Our target today is a putative transcriptional regulator from Yersiniaceae, possibly just one domain of it. The binder is a minibinder of 90 residues. Structures and binding effects alike are computed from models, and nothing here has been tested at the bench.

The target's sequence: MSDKQVRDYDKFMLRLPDGMRDSIADLAKKHGRSMNAQIVHILEEYITPPKVDDMPYLTDAELKSSDKVQEWMNVLSEKISIIEKVVKKNFPE

The starting design: SSLEKYKAEKELLRIAREARKNPSPETEKKLNKAVKKALKVGAVSDKEAYLIKLQFFLAAVKKASSGEELKRAAQQVKILAYGVKIELAQ

Predicted complex (target, then binder):
């Protein structure tokens, strides 16, 4: 089992604009996290795109069925929204 | 011929299955070649070709290891999904 602790993480000094420290502290409290855990969470969400859950696979036979394709496309529309949000967070232009 | 269409479709589906397991520029190129051949001989419709490519790029989204790879794969998913929606409306 890993027993790596937060104190063993890489570290550096971060300077924040006025008010940002308090805003992050409020967010950490809201989510039941330490300040350090909240900052790591925010950075991880931006740096590492959320995994997109596996899309149901269309079988070779299902490719020929408009009804099955339509059902599959409905699920895909939800996944596209998630993917677009991830892209916009990492590439806002 | 019916045999030519059958062979092209089977080969395309085999290539597509292998490409989804390991999405890369090399497997994309191989997939595109197989799709083009299958379309030329009438083995698949445009809708089917879009769906096969769409499943490849969904696998590429899942396996993306950089933001640039993710952005490109996501753009392809959007384009191909639009194409499928148009074909379904007909």
């Amino acid at each position: 089992m890993s027993d790596k602790q937060v104190r063993d993480y890489d570290k550096f000094m971060l300077r924040l604009p006025d008010g940002m420290r308090d805003s992050i502290a409020d967010l950490a409290k809201k989510h039941g996290r330490s300040m350090n855990a909240q900052i790591v969470h925010i950075l991880e969400e931006y740096i590492t795109p959320p995994k997109v859950d596996d899309m149901p696979y269309l079988t070779d036979a299902e490719l020929k069925s408009s009804d099955k394709v339509q059902e599959w496309m409905n699920v895909l529309s939800e996944k596209i929204s998630i993917i677009e949000k991830v892209v916009k967070k990492n590439f806002p232009e | 011929s019916s045999l030519e269409k059958y062979k092209a479709e089977k080969e395309l589906l085999r290539i597509a299955r292998e490409a989804r397991k390991n999405p890369s520029p090399e497997t994309e190129k191989k997939l595109n070649k197989a799709v083009k051949k299958a379309l030329k001989v009438g083995a698949v419709s445009d809708k089917e070709a879009y769906l096969i490519k769409l499943q490849f790029f969904l696998a590429a989204v899942k396996k993306a290891s950089s933001g640039e790879e993710l952005k490109r794969a996501a753009q392809q998913v959007k384009i191909l999904a639009y194409g499928v929606k148009i074909e379904l409306a007909q």

Three of the binder's helices meet the target. On helix 1, Glu9 and Arg17 form salt bridges with the target's Lys64 and Asp60, and Arg20 reaches target Tyr57. Helix 3 runs through the middle, where Leu51, Leu54 and Leu58 cover a greasy patch around the target's Leu63, Val69, Trp72 and Leu76. On helix 4, Leu70 sits against target Pro49 and Val87, and Leu88 lies near target Ser66, Val69 and Gln70. Each design below is compared with the best design so far, which at the outset is this one.

## Design 1: Glu9 and Val61

We put glutamine in place of Glu9, on helix 1, and phenylalanine in place of Val61, on helix 3. Glu9 holds a salt bridge with target Lys64, and Val61 rests against target Ile83. Predicted binding affinity following the two substitutions turns out lower, so the starting design stays the reference. In the model, Phe61 spreads over the target's Val52, Ile83 and Val86, but Gln9 only grazes Lys64. Glutamine has no charge to pair with lysine, which may be part of the cost, though the two substitutions aren't separated.

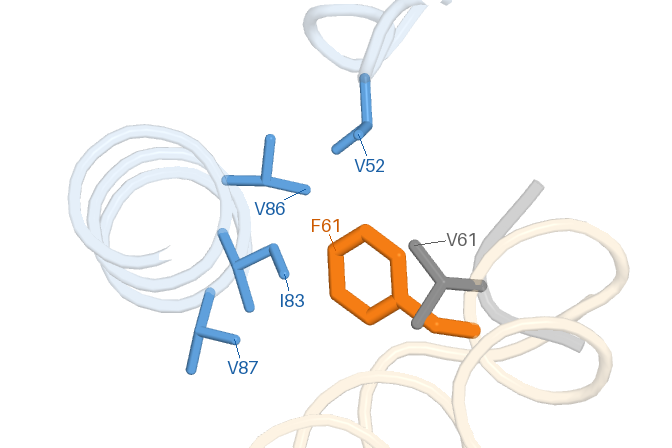
Phenylalanine in place of Val61, near target Val52, Ile83, Val86 and Val87, with the old side chain in gray, the new one in orange and the target's residues in blue. In every panel, a dashed line is a polar contact in that particular model; the discussion ignores those that don't recur across predictions.

## Design 2: Ser66

Next is threonine in place of Ser66, in the loop just before helix 4. The serine has no lasting contact with the target. Where this substitution is made, the binder's predicted affinity is preserved, and the starting design is kept. Thr66 makes only light contact with target Pro49. One extra methyl group at the rim probably changes little.

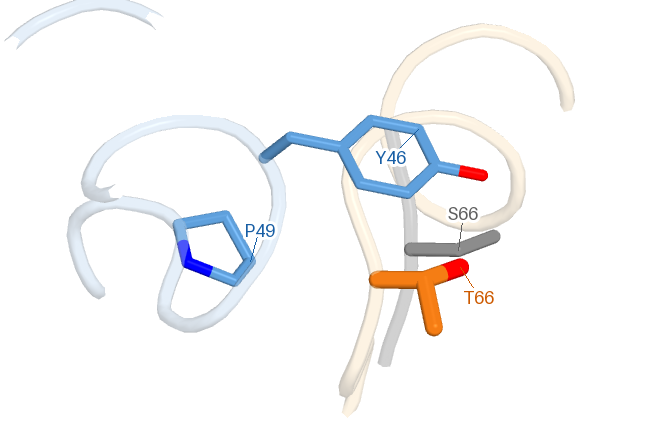
Threonine in place of Ser66, near target Tyr46 and Pro49.

## Design 3: Val61 again

Here histidine goes in place of Val61, the helix 3 residue that rests against target Ile83. To summarize histidine at 61 and predicted binding to the target, the direction is none, and the starting design remains the best so far. His61 leaves Ile83 and lies along target Lys51 instead. Nearby, Arg20 loses its hydrogen bond to target Tyr57. The new contact may make up for the old one, which would suggest that this spot tolerates some polarity.

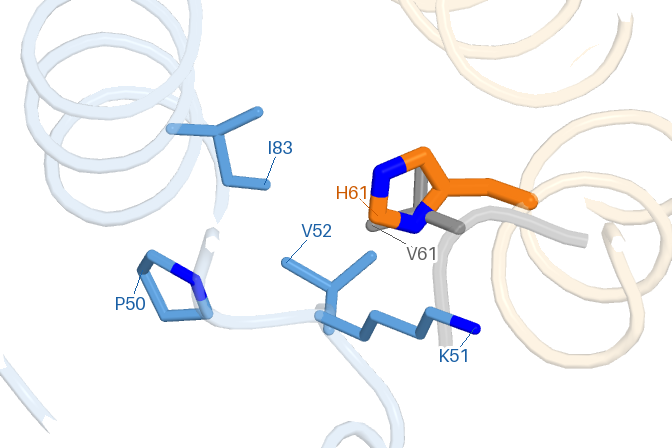
Histidine in place of Val61, near target Pro50, Lys51, Val52 and Ile83.

## Design 4: Leu51 and Leu54

Now two substitutions in the middle of helix 3: histidine in place of Leu51 and arginine in place of Leu54. Leu51 touches the target's Leu63, Val69 and Trp72, while Leu54 touches Trp72 and Leu76. For this double variant, the predicted binding affinity declines sharply, and it is set aside. The model no longer places the binder with any certainty, so there are no new contacts to read. The likely reason is polarity: a polar ring and a charged chain are poor replacements for two leucines facing a greasy surface.

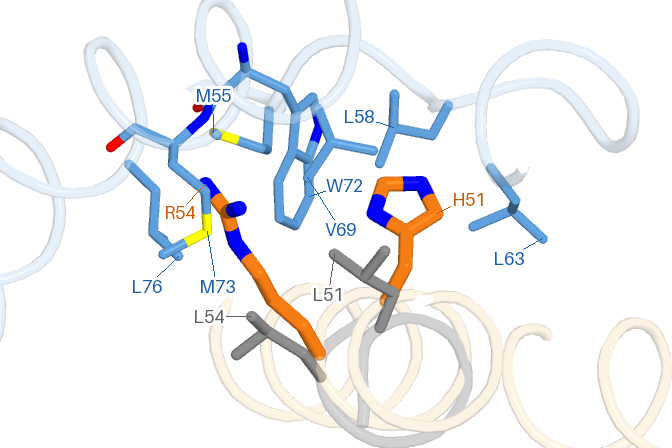
Histidine in place of Leu51 and arginine in place of Leu54, laid onto the earlier design's pose, near target Met55, Leu58, Leu63, Val69, Trp72, Met73 and Leu76.

## Design 5: Glu9 and Glu68

This design has arginine in place of Glu9 and lysine in place of Glu68. Glu9 pairs with target Lys64, and Glu68, on helix 4, just reaches target Phe91. Predicted binding affinity following these charge reversals turns out unchanged, so the starting design still leads. Arg9 now forms a salt bridge with target Asp60, even as it sits close to the like-charged Lys64, and the binder's Arg17 gives up its own bridge to Asp60. One charge pair seems to stand in for another. Lys68 still only brushes Phe91.

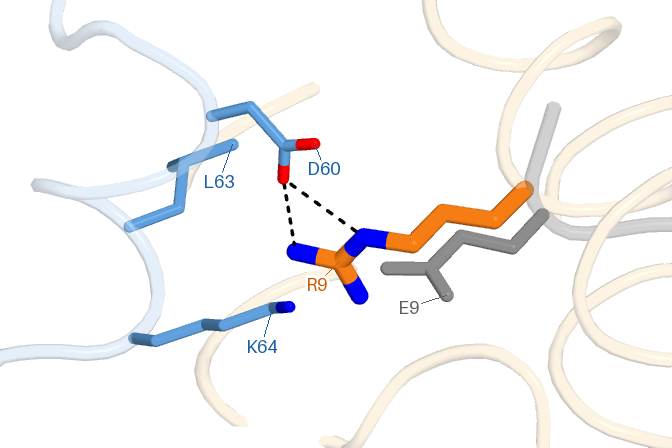
Arginine in place of Glu9, near target Asp60, Leu63 and Lys64.

## Design 6: Lys47, Gln55 and Ala59

Three substitutions on helix 3: methionine in place of Lys47, methionine in place of Gln55, and serine in place of Ala59. Lys47 hydrogen-bonds to target Ser66. Gln55 lies against target Tyr57, Leu58 and Trp72 and hydrogen-bonds to the backbone of Leu58. Ala59 has no lasting contact. Where all three are made, this binder's predicted affinity climbs, and the design becomes the best so far. Met55 keeps all three neighbors but drops the hydrogen bond, while Met47 and Ser59 touch the target only lightly. A nonpolar chain beside Trp72 may suit position 55 better, but the three changes came together and none can claim the gain.

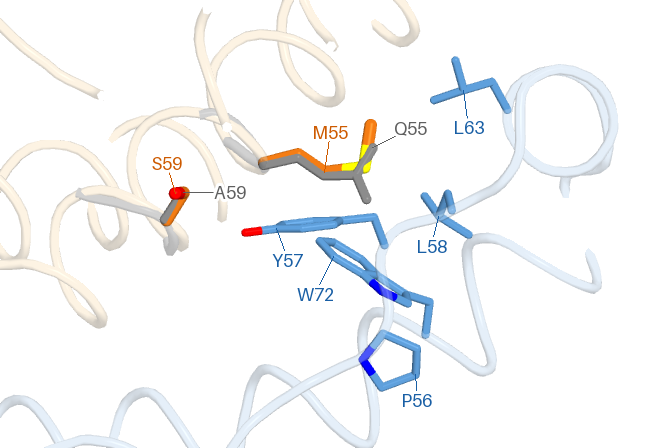
Methionine in place of Gln55 and serine in place of Ala59, near target Pro56, Tyr57, Leu58, Leu63 and Trp72.

## Design 7: Lys62

On that new background comes a single substitution, glutamate in place of Lys62, toward the end of helix 3. The lysine skims the target's stretch from Val52 to Met55, and Tyr57. To summarize glutamate at 62 and predicted binding to the target, the direction is upward, and this design is carried forward. Glu62 settles against target Asp53 and Met55, and Val61 and Leu58 beside it also touch Met55. Simple charge doesn't explain the gain, because a glutamate next to aspartates should, if anything, be repelled. The change acts alone, so the credit is clear even if the cause isn't.

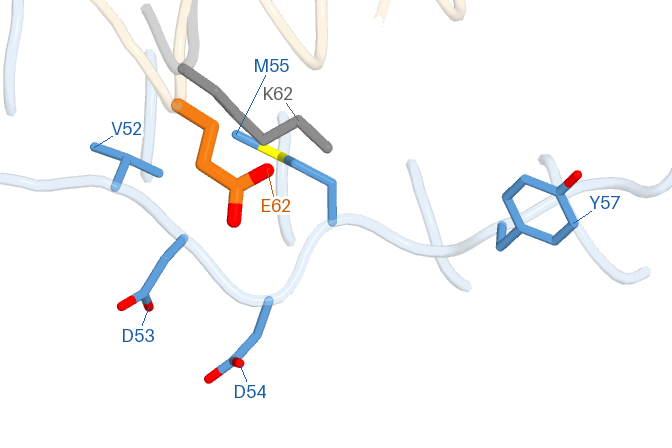
Glutamate in place of Lys62, near target Val52, Asp53, Asp54, Met55 and Tyr57.

## Design 8: Met55 and Leu88

Leucine goes in place of Met55, and glutamine in place of Leu88 on helix 4. Met55 touches target Leu58 and Trp72, and Leu88 touches target Ser66, Val69 and Gln70. For this variant, the predicted binding affinity holds steady, so the best design so far is unchanged. Leu55 keeps the same two neighbors, which fits one nonpolar chain replacing another. Gln88 trades its contacts for a hydrogen bond to Gln70.

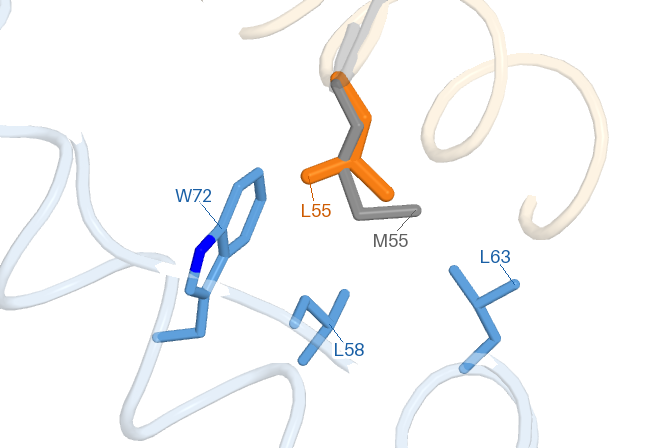
Leucine in place of Met55, near target Leu58, Leu63 and Trp72.

## Design 9: Leu13, Val61 and Lys85

Three substitutions, one on each contacting helix: tryptophan in place of Leu13, tyrosine in place of Val61, and histidine in place of Lys85. Leu13 sits on target Asp60, Val61 on target Met55 and Ile83, and Lys85 only skims target Met73. Predicted binding affinity following this trio turns out far lower, and the design is dropped. Yet each new side chain finds neighbors: Trp13 meets Asp60 and Leu63, Tyr61 meets Lys51, Val52 and Ile83, and His85 rests on Met73. What disappears is the salt bridge from the binder's Arg17 to Asp60. Added bulk may disturb the fit, but the contacts don't show which change is to blame.

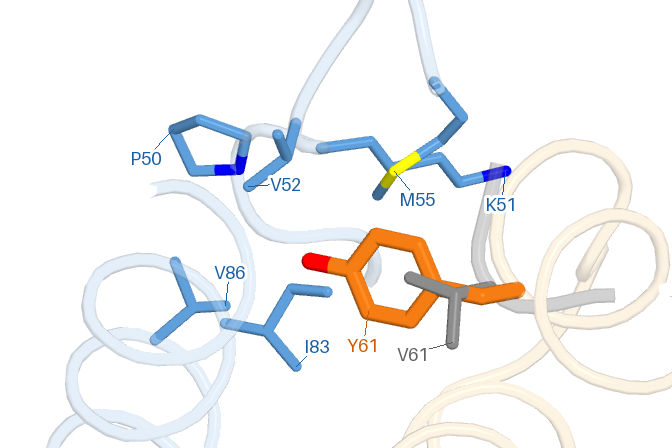
Tyrosine in place of Val61, near target Pro50, Lys51, Val52, Met55, Ile83 and Val86.

## Design 10: Leu58 and Val84

Tyrosine goes in place of Leu58 on helix 3, and leucine in place of Val84 on helix 4. Leu58 touches target Met55, Trp72 and Leu76, and Val84 touches target Met73. Where both are made, this binder's predicted affinity is preserved, and the best design so far stands. Tyr58 reaches target Val52 and Ile83 and hydrogen-bonds to the backbone of Asp53, but it lets go of Trp72. Leu84 adds Val69. Gains and losses may simply balance.

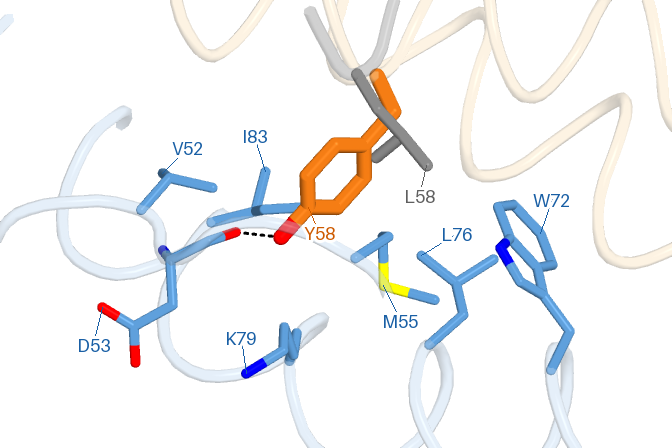
Tyrosine in place of Leu58, near target Val52, Asp53, Met55, Trp72, Leu76, Lys79 and Ile83.

## Design 11: Leu51 and Leu70

We place alanine in place of Leu51, mid-helix 3, and phenylalanine in place of Leu70, on helix 4. Leu51 touches the target's Leu58, Leu63, Val69 and Trp72, and Leu70 touches Pro49 and Val87. To summarize this pair and predicted binding to the target, the direction is upward, and the design is carried forward. Ala51 keeps only Trp72, while Phe70 spreads over Pro50, Val52, Ile83, Val86 and Val87. The large aromatic ring probably offers more nonpolar surface to this pocket, though the pair was never split.

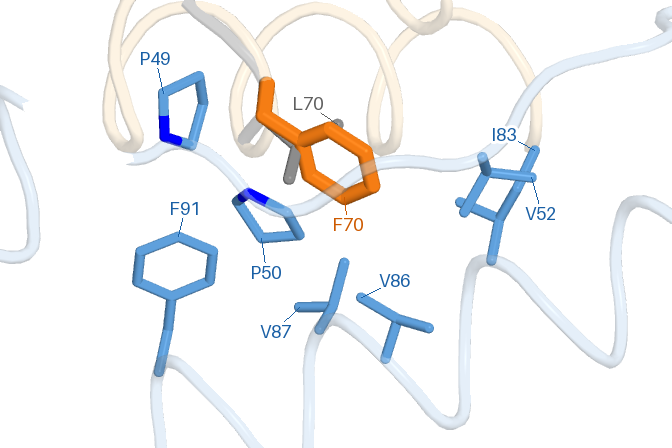
Phenylalanine in place of Leu70, near target Pro49, Pro50, Val52, Ile83, Val86, Val87 and Phe91.

## Design 12: Ser45, Ser66 and Glu68

Threonine goes in place of both Ser45 and Ser66, two loop residues, and alanine in place of Glu68 on helix 4. Ser45 touches nothing on the target, Ser66 now rests on target Tyr46, and Glu68 just reaches target Glu45. For this variant, the predicted binding affinity holds steady, and it is not adopted. Thr66 has only light contacts, with Tyr46, Ile47 and Pro49, while Ala68 settles on Tyr46. One contact with the tyrosine may replace the other.

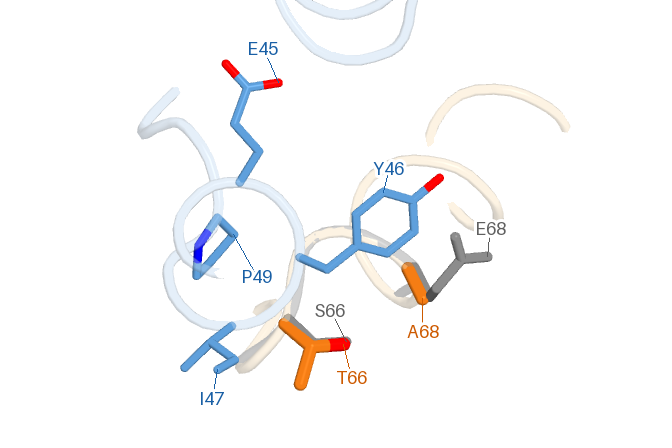
Threonine in place of Ser66 and alanine in place of Glu68, near target Glu45, Tyr46, Ile47 and Pro49.

## Design 13: Leu13, Val35 and Gly67

This one has tyrosine in place of Leu13, leucine in place of Val35 on helix 2, and proline in place of Gly67 at the start of helix 4. Leu13 sits on target Asp60, Val35 is away from the target, and Gly67 shares a backbone-to-backbone hydrogen bond with target Glu45. Predicted binding affinity following these substitutions turns out unchanged, so the best design so far remains. Tyr13 stays on Asp60. Pro67 loses the hydrogen bond but touches the target from Glu45 to Pro49, and Phe91, which may offset the loss.

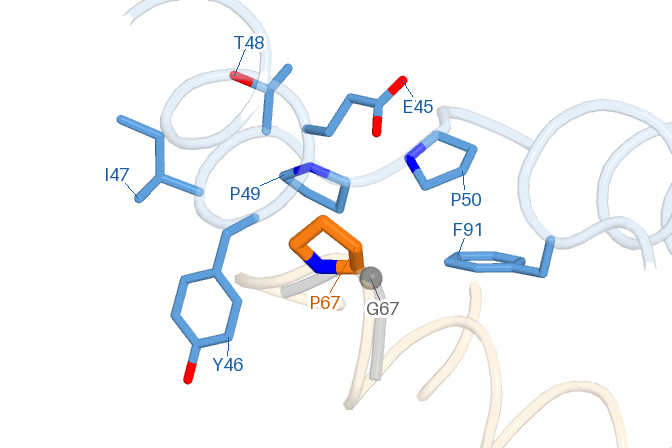
Proline in place of Gly67, near target Glu45, Tyr46, Ile47, Thr48, Pro49, Pro50 and Phe91.

## Design 14: Glu9, Leu13 and Ala64

Glutamine goes in place of Glu9, isoleucine in place of Leu13, and proline in place of Ala64, in the loop after helix 3. Glu9 pairs with target Lys64, Leu13 sits on target Asp60, and Ala64 brushes target Pro49. Where all three are made, this binder's predicted affinity slips a long way, and the design is rejected. The model finds no trustworthy placement, so contacts can't explain the drop. Proline's rigid backbone in that loop is one suspect, and the lost charge at position 9 is another.

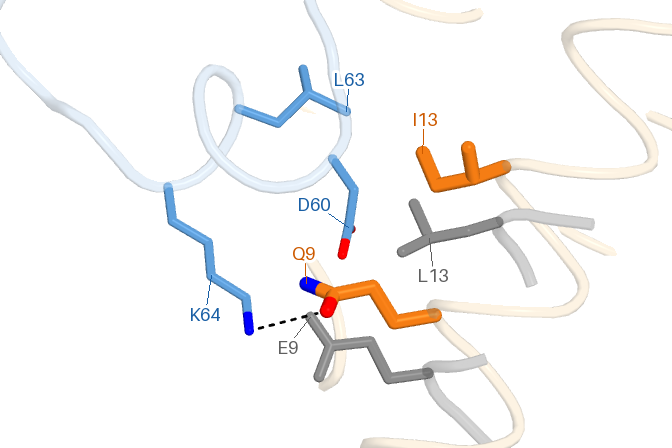
Glutamine in place of Glu9 and isoleucine in place of Leu13, near target Asp60, Leu63 and Lys64.

## Design 15: Ser59

A single substitution on helix 3: alanine in place of Ser59. The serine touches target Tyr57, and its backbone hydrogen-bonds to that same residue. To summarize alanine at 59 and predicted binding to the target, the direction is none, and the serine is kept. Ala59 makes the same contacts, as expected when the hydrogen bond comes from the backbone rather than the side chain.

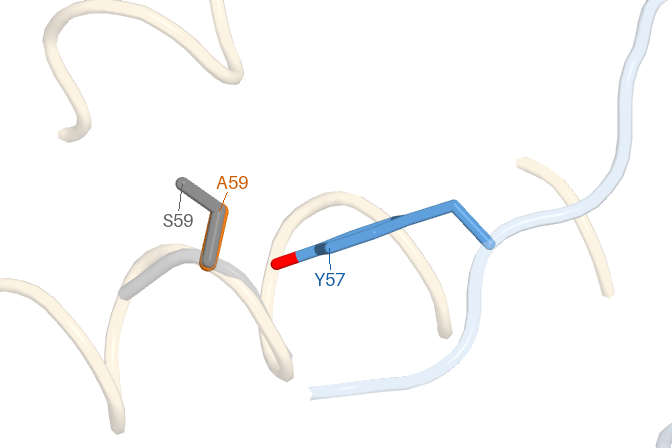
Alanine in place of Ser59, near target Tyr57.

## Design 16: Lys53 and Ser66

Isoleucine goes in place of Lys53 on helix 3, and threonine in place of Ser66. Lys53 has no lasting contact with the target, and Ser66 rests on target Tyr46. For this variant, the predicted binding affinity holds steady, and the best design so far is retained. Ile53 still touches nothing, and Thr66 only grazes Tyr46, Ile47 and Pro49. A residue that stays clear of the target has little direct say in binding.

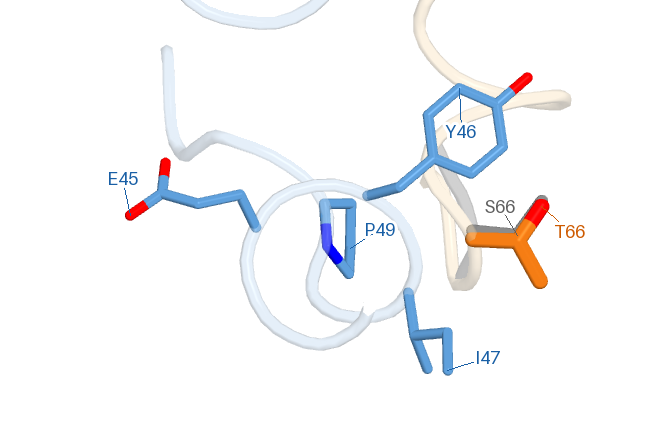
Threonine in place of Ser66, near target Glu45, Tyr46, Ile47 and Pro49.

## Design 17: Arg20

Glutamine goes in place of Arg20, at the far end of helix 1, where the arginine lies against target Tyr57. Predicted binding affinity following this substitution turns out unchanged, so Arg20 stays. Gln20 loses the tyrosine altogether, while the binder's Arg17 picks up a hydrogen bond to the backbone of target Leu58. That new bond may compensate.

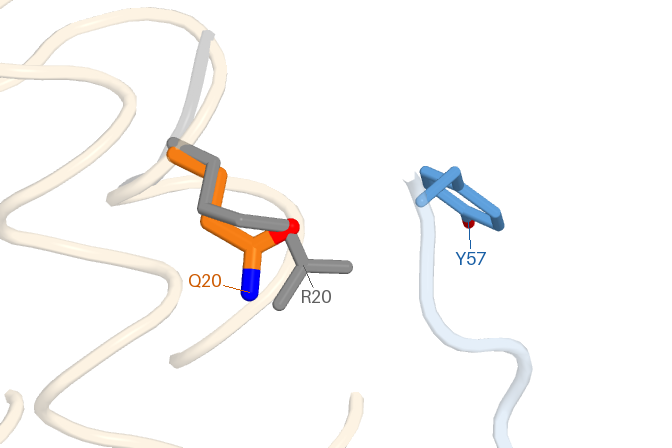
Glutamine in place of Arg20, near target Tyr57.

## Design 18: Ser65

Asparagine goes in place of Ser65, a loop residue that lightly touches target Tyr46 and Pro49. Where it is made, this binder's predicted affinity is preserved, and the serine is kept. Asn65 still brushes Pro49 but not Tyr46. With contacts this slight on either side, little change is expected.

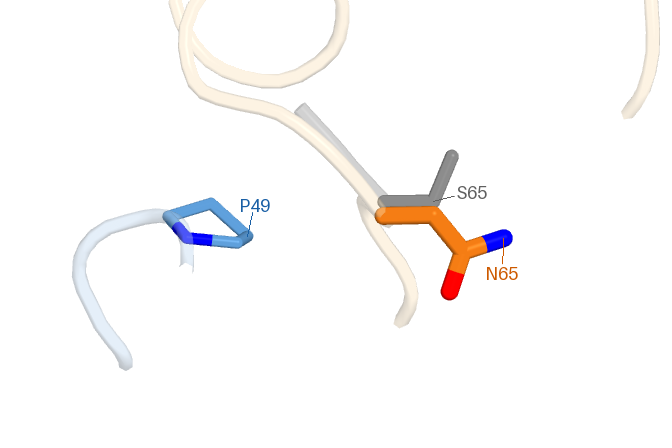
Asparagine in place of Ser65, near target Pro49.

## Design 19: Met47 and Ser65

Arginine goes in place of Met47, at the start of helix 3, and glutamate in place of Ser65. Met47 rests on target Val69, and Ser65 grazes Tyr46 and Pro49. To summarize this pair and predicted binding to the target, the direction is none, and neither change is adopted. Arg47 hydrogen-bonds to the backbone of target Leu63 and Lys64 and lies on Ser66, while Glu65 touches what the serine did. Polar contacts may stand in for the nonpolar one here.

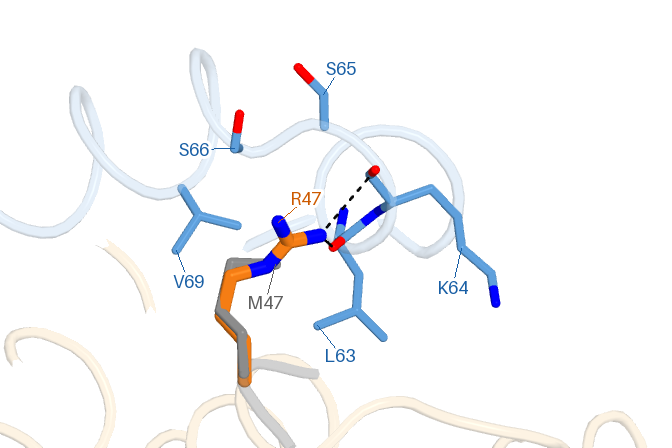
Arginine in place of Met47, near target Leu63, Lys64, Ser65, Ser66 and Val69.

## Where we end up

The best design overall is the one with alanine at 51 and phenylalanine at 70, which also carries Met47, Met55, Ser59 and Glu62. Its affinity is predicted to be far higher than the starting design's.

The final sequence: SSLEKYKAEKELLRIAREARKNPSPETEKKLNKAVKKALKVGAVSDMEAYAIKLMFFLSAVEKASSGEEFKRAAQQVKILAYGVKIELAQ

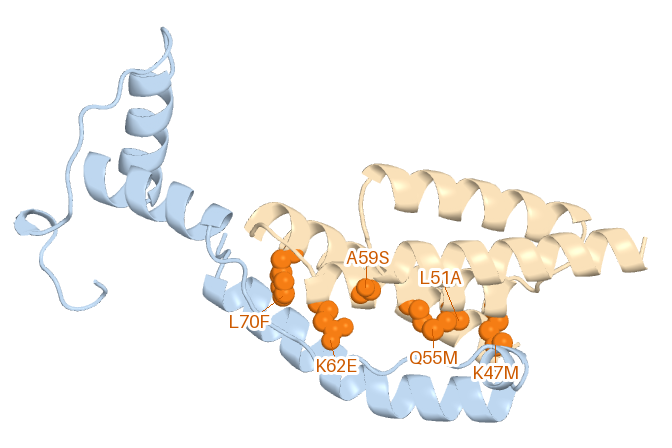
The whole final complex, with the target in pale blue, the binder in pale orange, and the side chains that differ from the start as orange spheres.

## What this target wants

The predictions favor a nonpolar center on helix 3. Around target Trp72 and Leu76, keep Leu54 and avoid polar or charged side chains at 51 and 54 together. Position 51 can shrink to alanine, at least alongside Phe70. At 55, methionine or leucine serves. Methionine there is the likeliest source of the gain it shared, since later changes at 47 and 59 cost nothing, but it was never tested alone.

On helix 4, a large aromatic at 70 looks well suited to the pocket formed by target Pro50, Val52, Ile83, Val86 and Val87, with the caveat that it arrived with Ala51. At 62, glutamate is favored over lysine, and that result stands by itself.

On helix 1, a charged residue at 9 is the safer choice: glutamate can pair with target Lys64 and arginine with Asp60, while glutamine appears only in combinations that lose. At 13, leucine is safe and tyrosine is tolerated. Be wary of phenylalanine or tyrosine at 61, and of proline at 64, though each was tested only in company. The rim, at 20, 59, 65 and 66, accepts the modest changes tried, so it offers little to gain.